Substitutions in a minibinder against an AraC effector-binding domain

The target was an AraC effector-binding domain-containing protein from Paenibacillaceae, possibly a single domain of it: MEAILVDKGSMMAVGVSLQAILPIEREERNIPKLHDAFESRISEIEHRMNNDSIGIFIDPPNYDYRTDPFTWMAAVEVSSLENIPEGMSSITLPASTYVRAAYQGQPHEAYQVYDFLYNWIEQSTYELADSYGIEIRRVSVAAYQGEEVIELMLPIISES

The starting binder had 63 residues: MRSRSGREFSFEDFIWMLVMMRHIMLSLLREVKRKGGNSEESRERRRREYKRGLKRFEAFIES

Co-folded model of the target and the binder:
Amino acid sequence: MEAILVDKGSMMAVGVSLQAILPIEREERNIPKLHDAFESRISEIEHRMNNDSIGIFIDPPNYDYRTDPFTWMAAVEVSSLENIPEGMSSITLPASTYVRAAYQGQPHEAYQVYDFLYNWIEQSTYELADSYGIEIRRVSVAAYQGEEVIELMLPIISES
Amino acid sequence: MRSRSGREFSFEDFIWMLVMMRHIMLSLLREVKRKGGNSEESRERRRREYKRGLKRFEAFIES
């Protein structure tokens, strides 16, 4: 597994979101349901740049995971925000430098992408530029190889 | 993948595992960046404890 620095322009995505509180989510499992619901409707989105399902997680300021809600969005990257389907919303993420890693293998080992990338940041001179991250399931690659491909991208900035 | 107990690793399990791992790793990173060197042992302990719990989860689905 390798950490790759990527400069990416402004990113638009369309999908469905919810507010979650981690202790409650443990019992209710609403984030998996959100992804299932989104994937059943992904074909309604006209300007998809690909068919890879995205999870975008966004934390509030001073996030305390034990009590505070965070946002999770199940989405797909788009080239235009025109004709957003009913019940869906959009997000525009700023141009940023990301550190990216990819996992390929069995689904139950995919946690390794988080372990790897966060440890890489810890040992680097970079810090998180913002309170969001982007998780990408490469569905077309997975279907071809019979494995899961998960990419994680985290916005970074040099320490001053 | 099927466990020996007959329990399958579901899409729900997959997504939840990723959500959980994100929160643990974010917490660890924020602790290190805030405290510096004195948190090294606490960081490693917390990481080891998470990895032990995750290994138990993996063994459940692999057995």

The site was lined by aromatic target residues, including F57, Y63, F70, W72, Y111, Y114 and Y118, interspersed with charged ones such as R29, D59, E122 and R137. The binder's first helix made most of the contacts, while its N-terminal loop and second helix reached target H108 and Y111. Nothing was measured in the laboratory; all structures and outcomes came from a model. Each round modified the baseline, meaning the best design up to that point.

1. The substitution M17S shortened a first-helix methionine that lay against target H108, A110 and Y111. Predicted binding was greatly reduced, and M17 stayed. The model could not place the variant reliably. Serine was probably too small and polar to cover this patch.

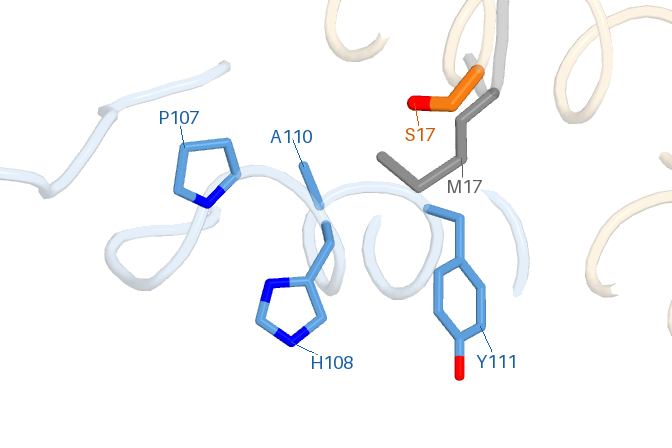
M17S beside target H108, A110 and Y111, with the old side chain gray, the new one orange and target residues blue. Throughout, dashed lines are the polar contacts of just the one model drawn; the description keeps to bonds found in a majority of the models.

2. L29I and R30E were made together in the first helix. The leucine had nestled among target Y118, I121, E122 and L128, and the arginine had hydrogen-bonded to the backbone of target Y63. The pair came out far behind in the prediction and was dropped. No dependable complex emerged. Isoleucine's branching near the backbone may have fitted poorly, and glutamate could not donate arginine's hydrogen bond, but the effects were not separated.

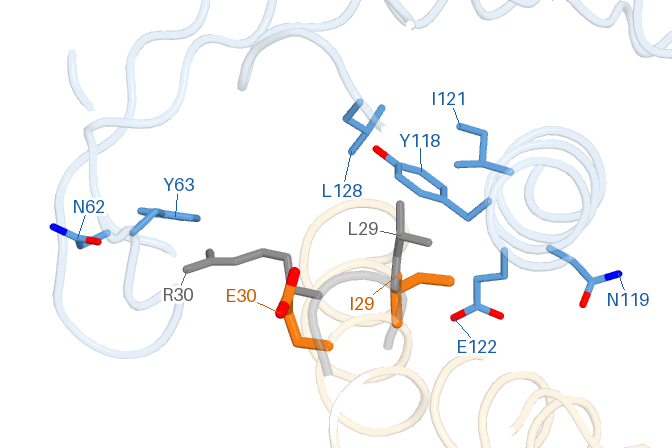
L29I and R30E with target Y63, Y118, I121, E122 and L128.

3. F14E and L26R put charges on the first helix, where phenylalanine had touched target P107, R137 and I150 and leucine had touched target Y118. The design was predicted to bind better and became the baseline. Binder E14 still met target P107 and formed a salt bridge with R137, although near the like charge of E148. Binder R26 paired with target D59. Charge complementarity plausibly helped, though neither substitution could be credited alone.

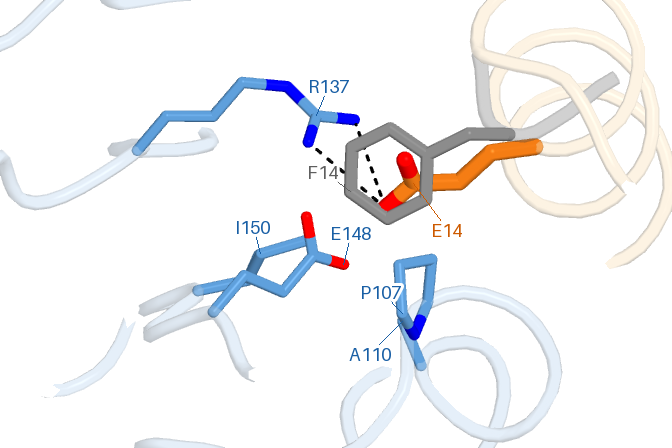
F14E among target P107, R137, E148 and I150.

4. R26W replaced the binder arginine that had just paired with target D59. Predicted binding was essentially unchanged, so arginine remained. Tryptophan rested on target Y63 and Y118, and binder R30 gained a hydrogen bond to the backbone of that Y63. The salt bridge thus seemed replaceable, perhaps because aromatic packing compensated.

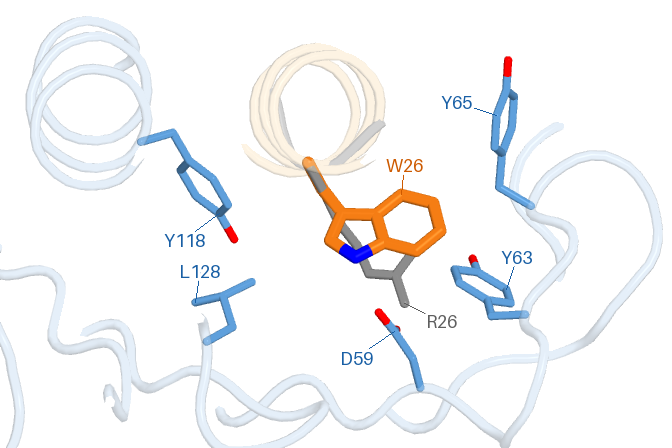
R26W near target D59, Y63 and Y118.

5. This round combined F9L, in the binder's loop, with R22Y in its first helix. Phenylalanine had contacted target P107 and H108; arginine had lain along target F57, Y114 and Y118 while pairing with D59. By the model, the variant was much less likely to bind, and it was discarded. Its placement was uncertain. A rigid, uncharged tyrosine may have suited the acidic site poorly, and the smaller loop residue may also have contributed.

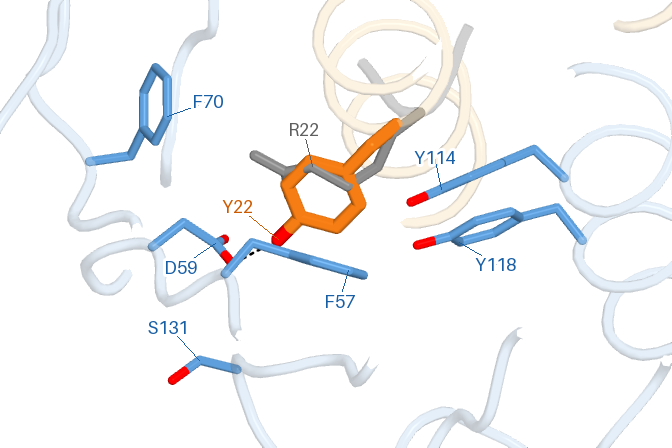
R22Y with target F57, D59, Y114 and Y118.

6. M1N was paired with L29I. The binder's terminal methionine had touched target H108, and its leucine target Y118, I121, E122 and L128. The combination was predicted to be strongly deleterious and was not kept. Again no trustworthy pose was found. L29I had now appeared in two large losses, suggesting that leucine's shape mattered, although it was never tested alone.

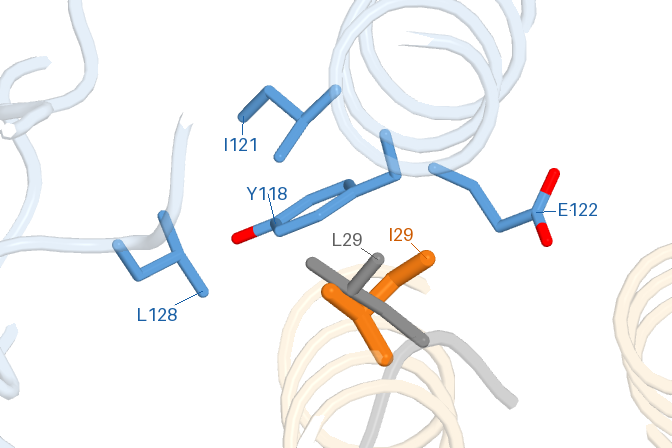
L29I amid target Y118, I121, E122 and L128.

7. L28F enlarged a first-helix residue with no stable target contact, while R46I removed a second-helix salt bridge to target E122. Predicted binding was greatly improved, and both entered the baseline. Binder F28 now lay against target E122, whereas I46 made no lasting contact. Farther away, binder I15 gained target H35, and binder W16 traded packing with target L22 and E25 for a hydrogen bond to the backbone of target R26. Added ring surface or a shift in seating may have been responsible; the share of each substitution was unknown.

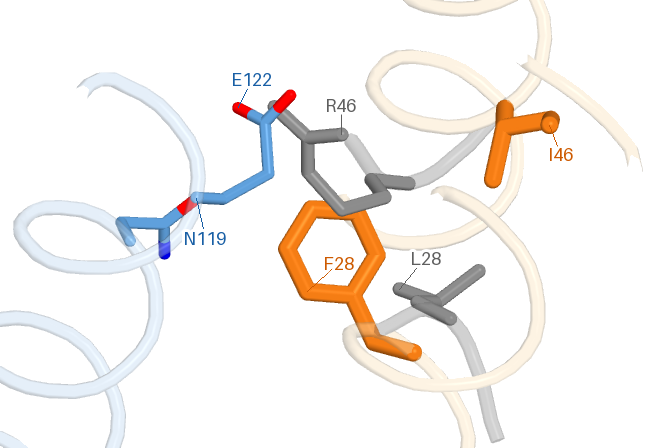
R46I and L28F near target N119 and E122, with the old binder overlaid on the new pose.

8. V32D altered a first-helix valine that touched target E122. The variant was predicted to bind far worse, and valine was retained. The model settled on no clear arrangement. Aspartate would have brought negative charge beside the target glutamate, and its low helix propensity may have added to the cost.

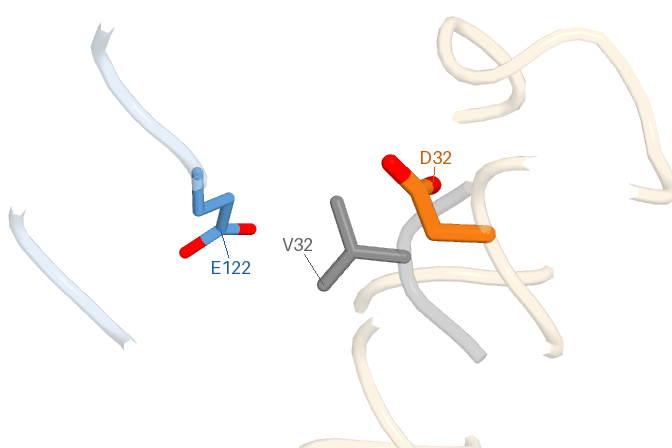
V32D next to target E122.

9. R22K and Y50G changed both binder helices. Arginine had contacted target F57, Y114 and D59, and tyrosine had hydrogen-bonded to target D115. The design came out behind in the prediction and was set aside. Lysine preserved the packing and salt bridge, but glycine offered no persistent contact. The lost hydrogen bond or a more flexible second helix could explain the decline, though a cost from lysine was not excluded.

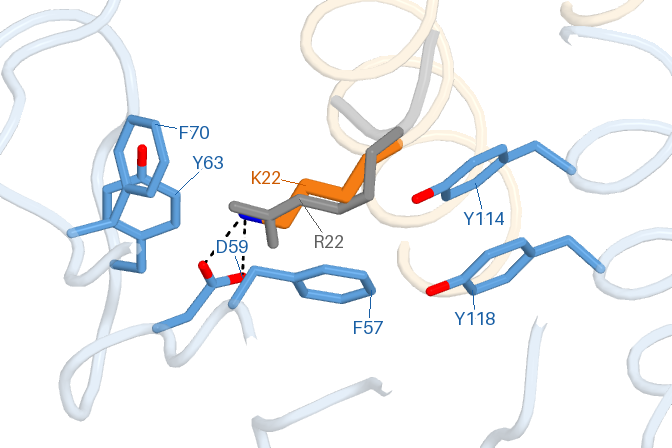
R22K beside target F57, D59 and Y114.

10. K33R exchanged a first-helix lysine that formed a salt bridge with target E127. It was predicted to be neutral, and the baseline stood. Arginine kept the bridge, touched target I121 and hydrogen-bonded to the backbones of target I121 and Y126. These extra contacts brought no evident advantage.

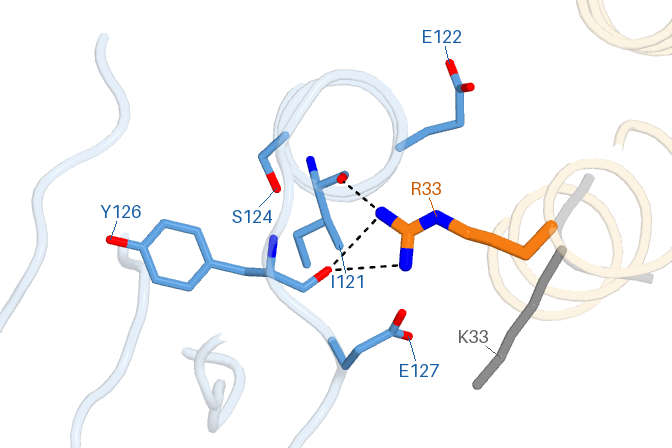
K33R with target I121, Y126 and E127.

11. F11A trimmed a first-helix ring resting on target H35 and R137, and R47Y replaced a second-helix arginine paired with target E122. Predicted binding was reduced, so neither was adopted. Alanine made no consistent contact, and tyrosine only grazed target N119. Loss of the ring's packing, the salt bridge or both was the likely cause.

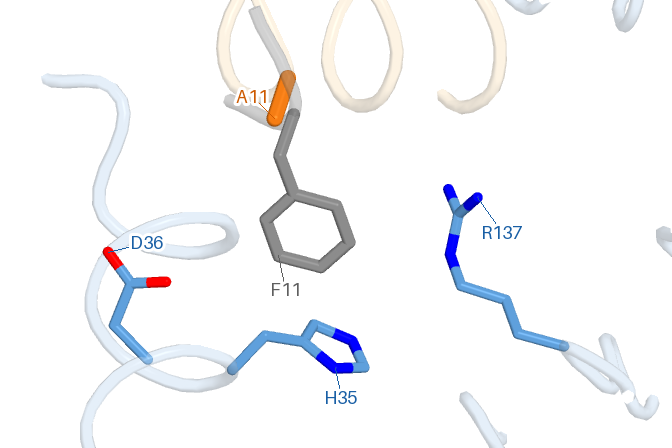
F11A near target H35, D36 and R137.

12. F9M changed the binder's loop phenylalanine, which sat against target P107 and H108. The variant came out about level in the prediction and was not carried forward. Methionine reached the same residues, suggesting that a sizeable nonpolar side chain sufficed without being aromatic.

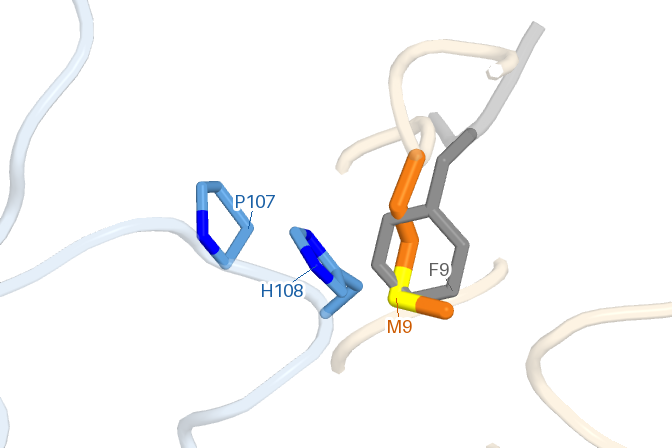
F9M alongside target P107 and H108.

13. R22M and R26I replaced two binder arginines that paired with target D59. The former had also touched target F57 and Y114, and the latter target Y63. The design was less likely to bind, by the model, and both arginines stayed. Methionine contacted target F57, W72, Y114, G133 and L152, while isoleucine met F57. The broader nonpolar packing apparently did not make up for depriving the target aspartate of these partners.

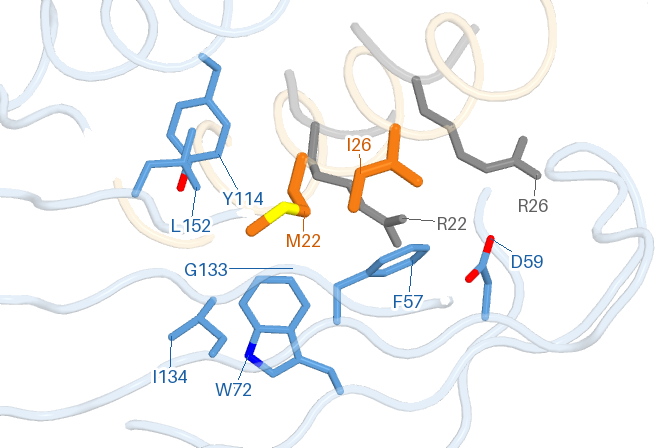
R22M and R26I among target F57, D59, W72, Y114 and L152.

14. M1S shortened the binder's terminal residue, which touched target H108, and F57W enlarged a second-helix ring that only brushed target Y111. The pair was predicted to be deleterious and was rejected. Serine scarcely reached the histidine, and tryptophan's contact remained marginal. Binder F11 also exchanged target R137 for P32. Weaker loop packing or altered seating may have mattered, but the contacts gave no firm explanation.

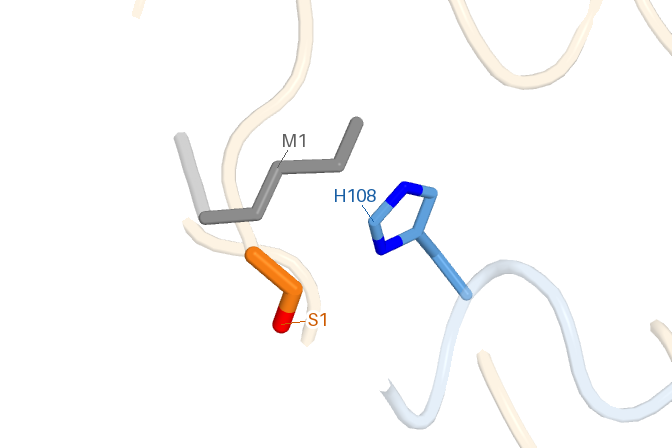
M1S beside target H108.

15. E14K reversed a binder charge that paired with target R137 near P107 and E148, while R26A removed a binder side chain engaging target D59 and Y63. The variant was predicted to bind much worse, leaving the baseline intact. Lysine kept target P107 and paired with E148 instead; alanine touched target Y118. Binder F9 lost target P107, and binder F11 lost target R137. Positive charge beside that arginine was plausibly unfavorable, although the truncation at position 26 may have shared the blame.

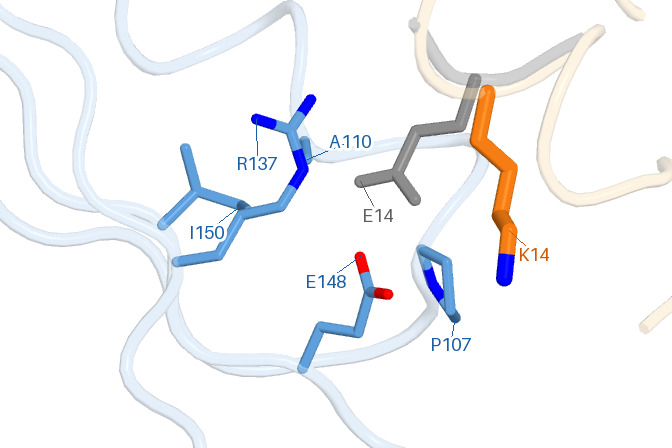
E14K with target P107, R137 and E148.

16. M25S shortened a first-helix methionine lying against target Y114, D115 and Y118. It came out ahead in the prediction and joined the baseline. Serine still touched the tyrosines. Binder R26 moved from target Y63 to Y118, and binder Y50 gained packing against target D115. Removing bulk may have let these neighbors settle closer.

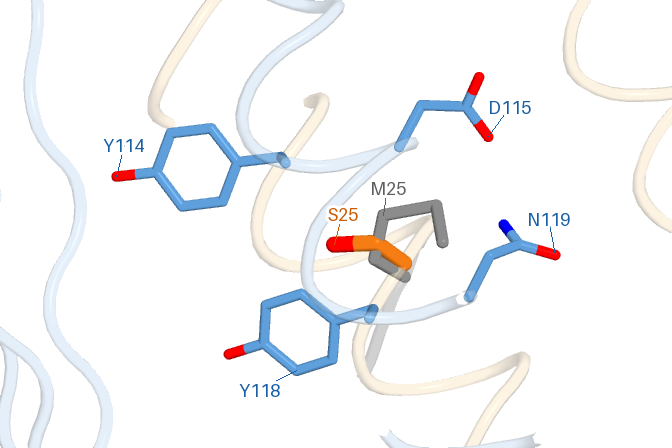
M25S near target Y114, D115 and Y118.

17. M20E was combined with K33R in the first helix. Methionine had contacted target L22 and R26, and lysine had paired with target E127. Predicted binding stayed about the same, and neither was kept. Glutamate formed a salt bridge with target R26 but lost L22. The new arginine gave up target E127 for backbone hydrogen bonds to target I121, S124 and Y126. Gains and losses may have cancelled.

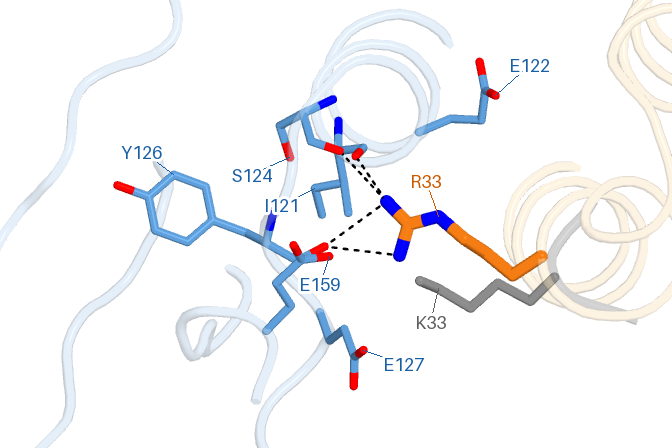
K33R among target I121, S124, Y126 and E127.

18. H23A removed a first-helix ring that touched target L22, Y63 and F70 and hydrogen-bonded to Y63; K51R changed a second-helix residue with no regular target contact. Together they were predicted to be neutral, and the baseline held. Alanine retained only target L22, and arginine found no stable partner. The histidine seemed to contribute less than its contacts implied.

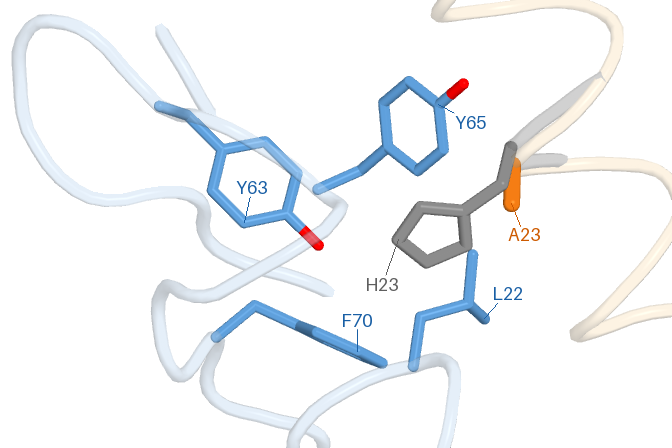
H23A beside target L22, Y63, Y65 and F70.

The best design carried F14E, M25S, L26R, L28F and R46I, was modelled in a confident pose and was predicted to bind far better than the start: MRSRSGREFSFEDEIWMLVMMRHISRSFLREVKRKGGNSEESRERIRREYKRGLKRFEAFIES

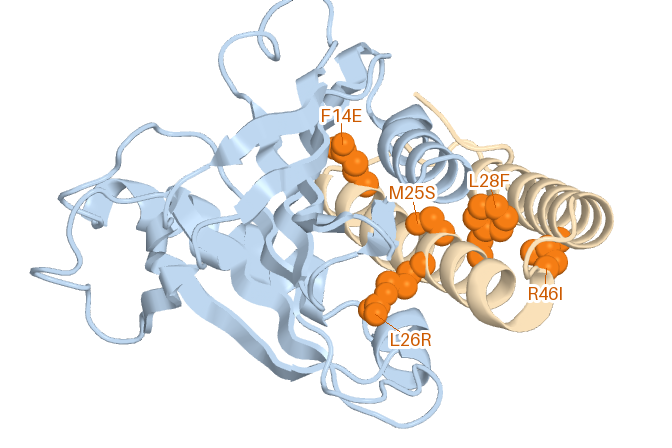
The final complex, with the target pale blue, the binder pale orange and side chains that differ from the start as orange spheres.

The predictions favored a helix that laid nonpolar side chains along the target's aromatic surface. Single substitutions gave the clearest support to binder M17, against target H108, A110 and Y111, and to binder V32, beside target E122. Paired substitutions pointed less directly to leucine at binder position 29 and aromatic rings at 11 and 28. Bulk was not always preferred, since serine surpassed methionine at position 25, facing target Y114 and Y118.

Around that core, the favored designs offered glutamate at binder position 14 to target R137, arginine at 22 to target D59, arginine at 47 to target E122 and tyrosine at 50 to target D115, all on evidence from combined changes. Binder position 26 accepted arginine or tryptophan, and positions 9, 20, 23 and 33 showed some latitude. The model argued against a small polar residue at binder position 17 or an acid at 32 and, less certainly, against isoleucine at 29, a positive charge at 14, glycine at 50 or loss of the positive charge at 22.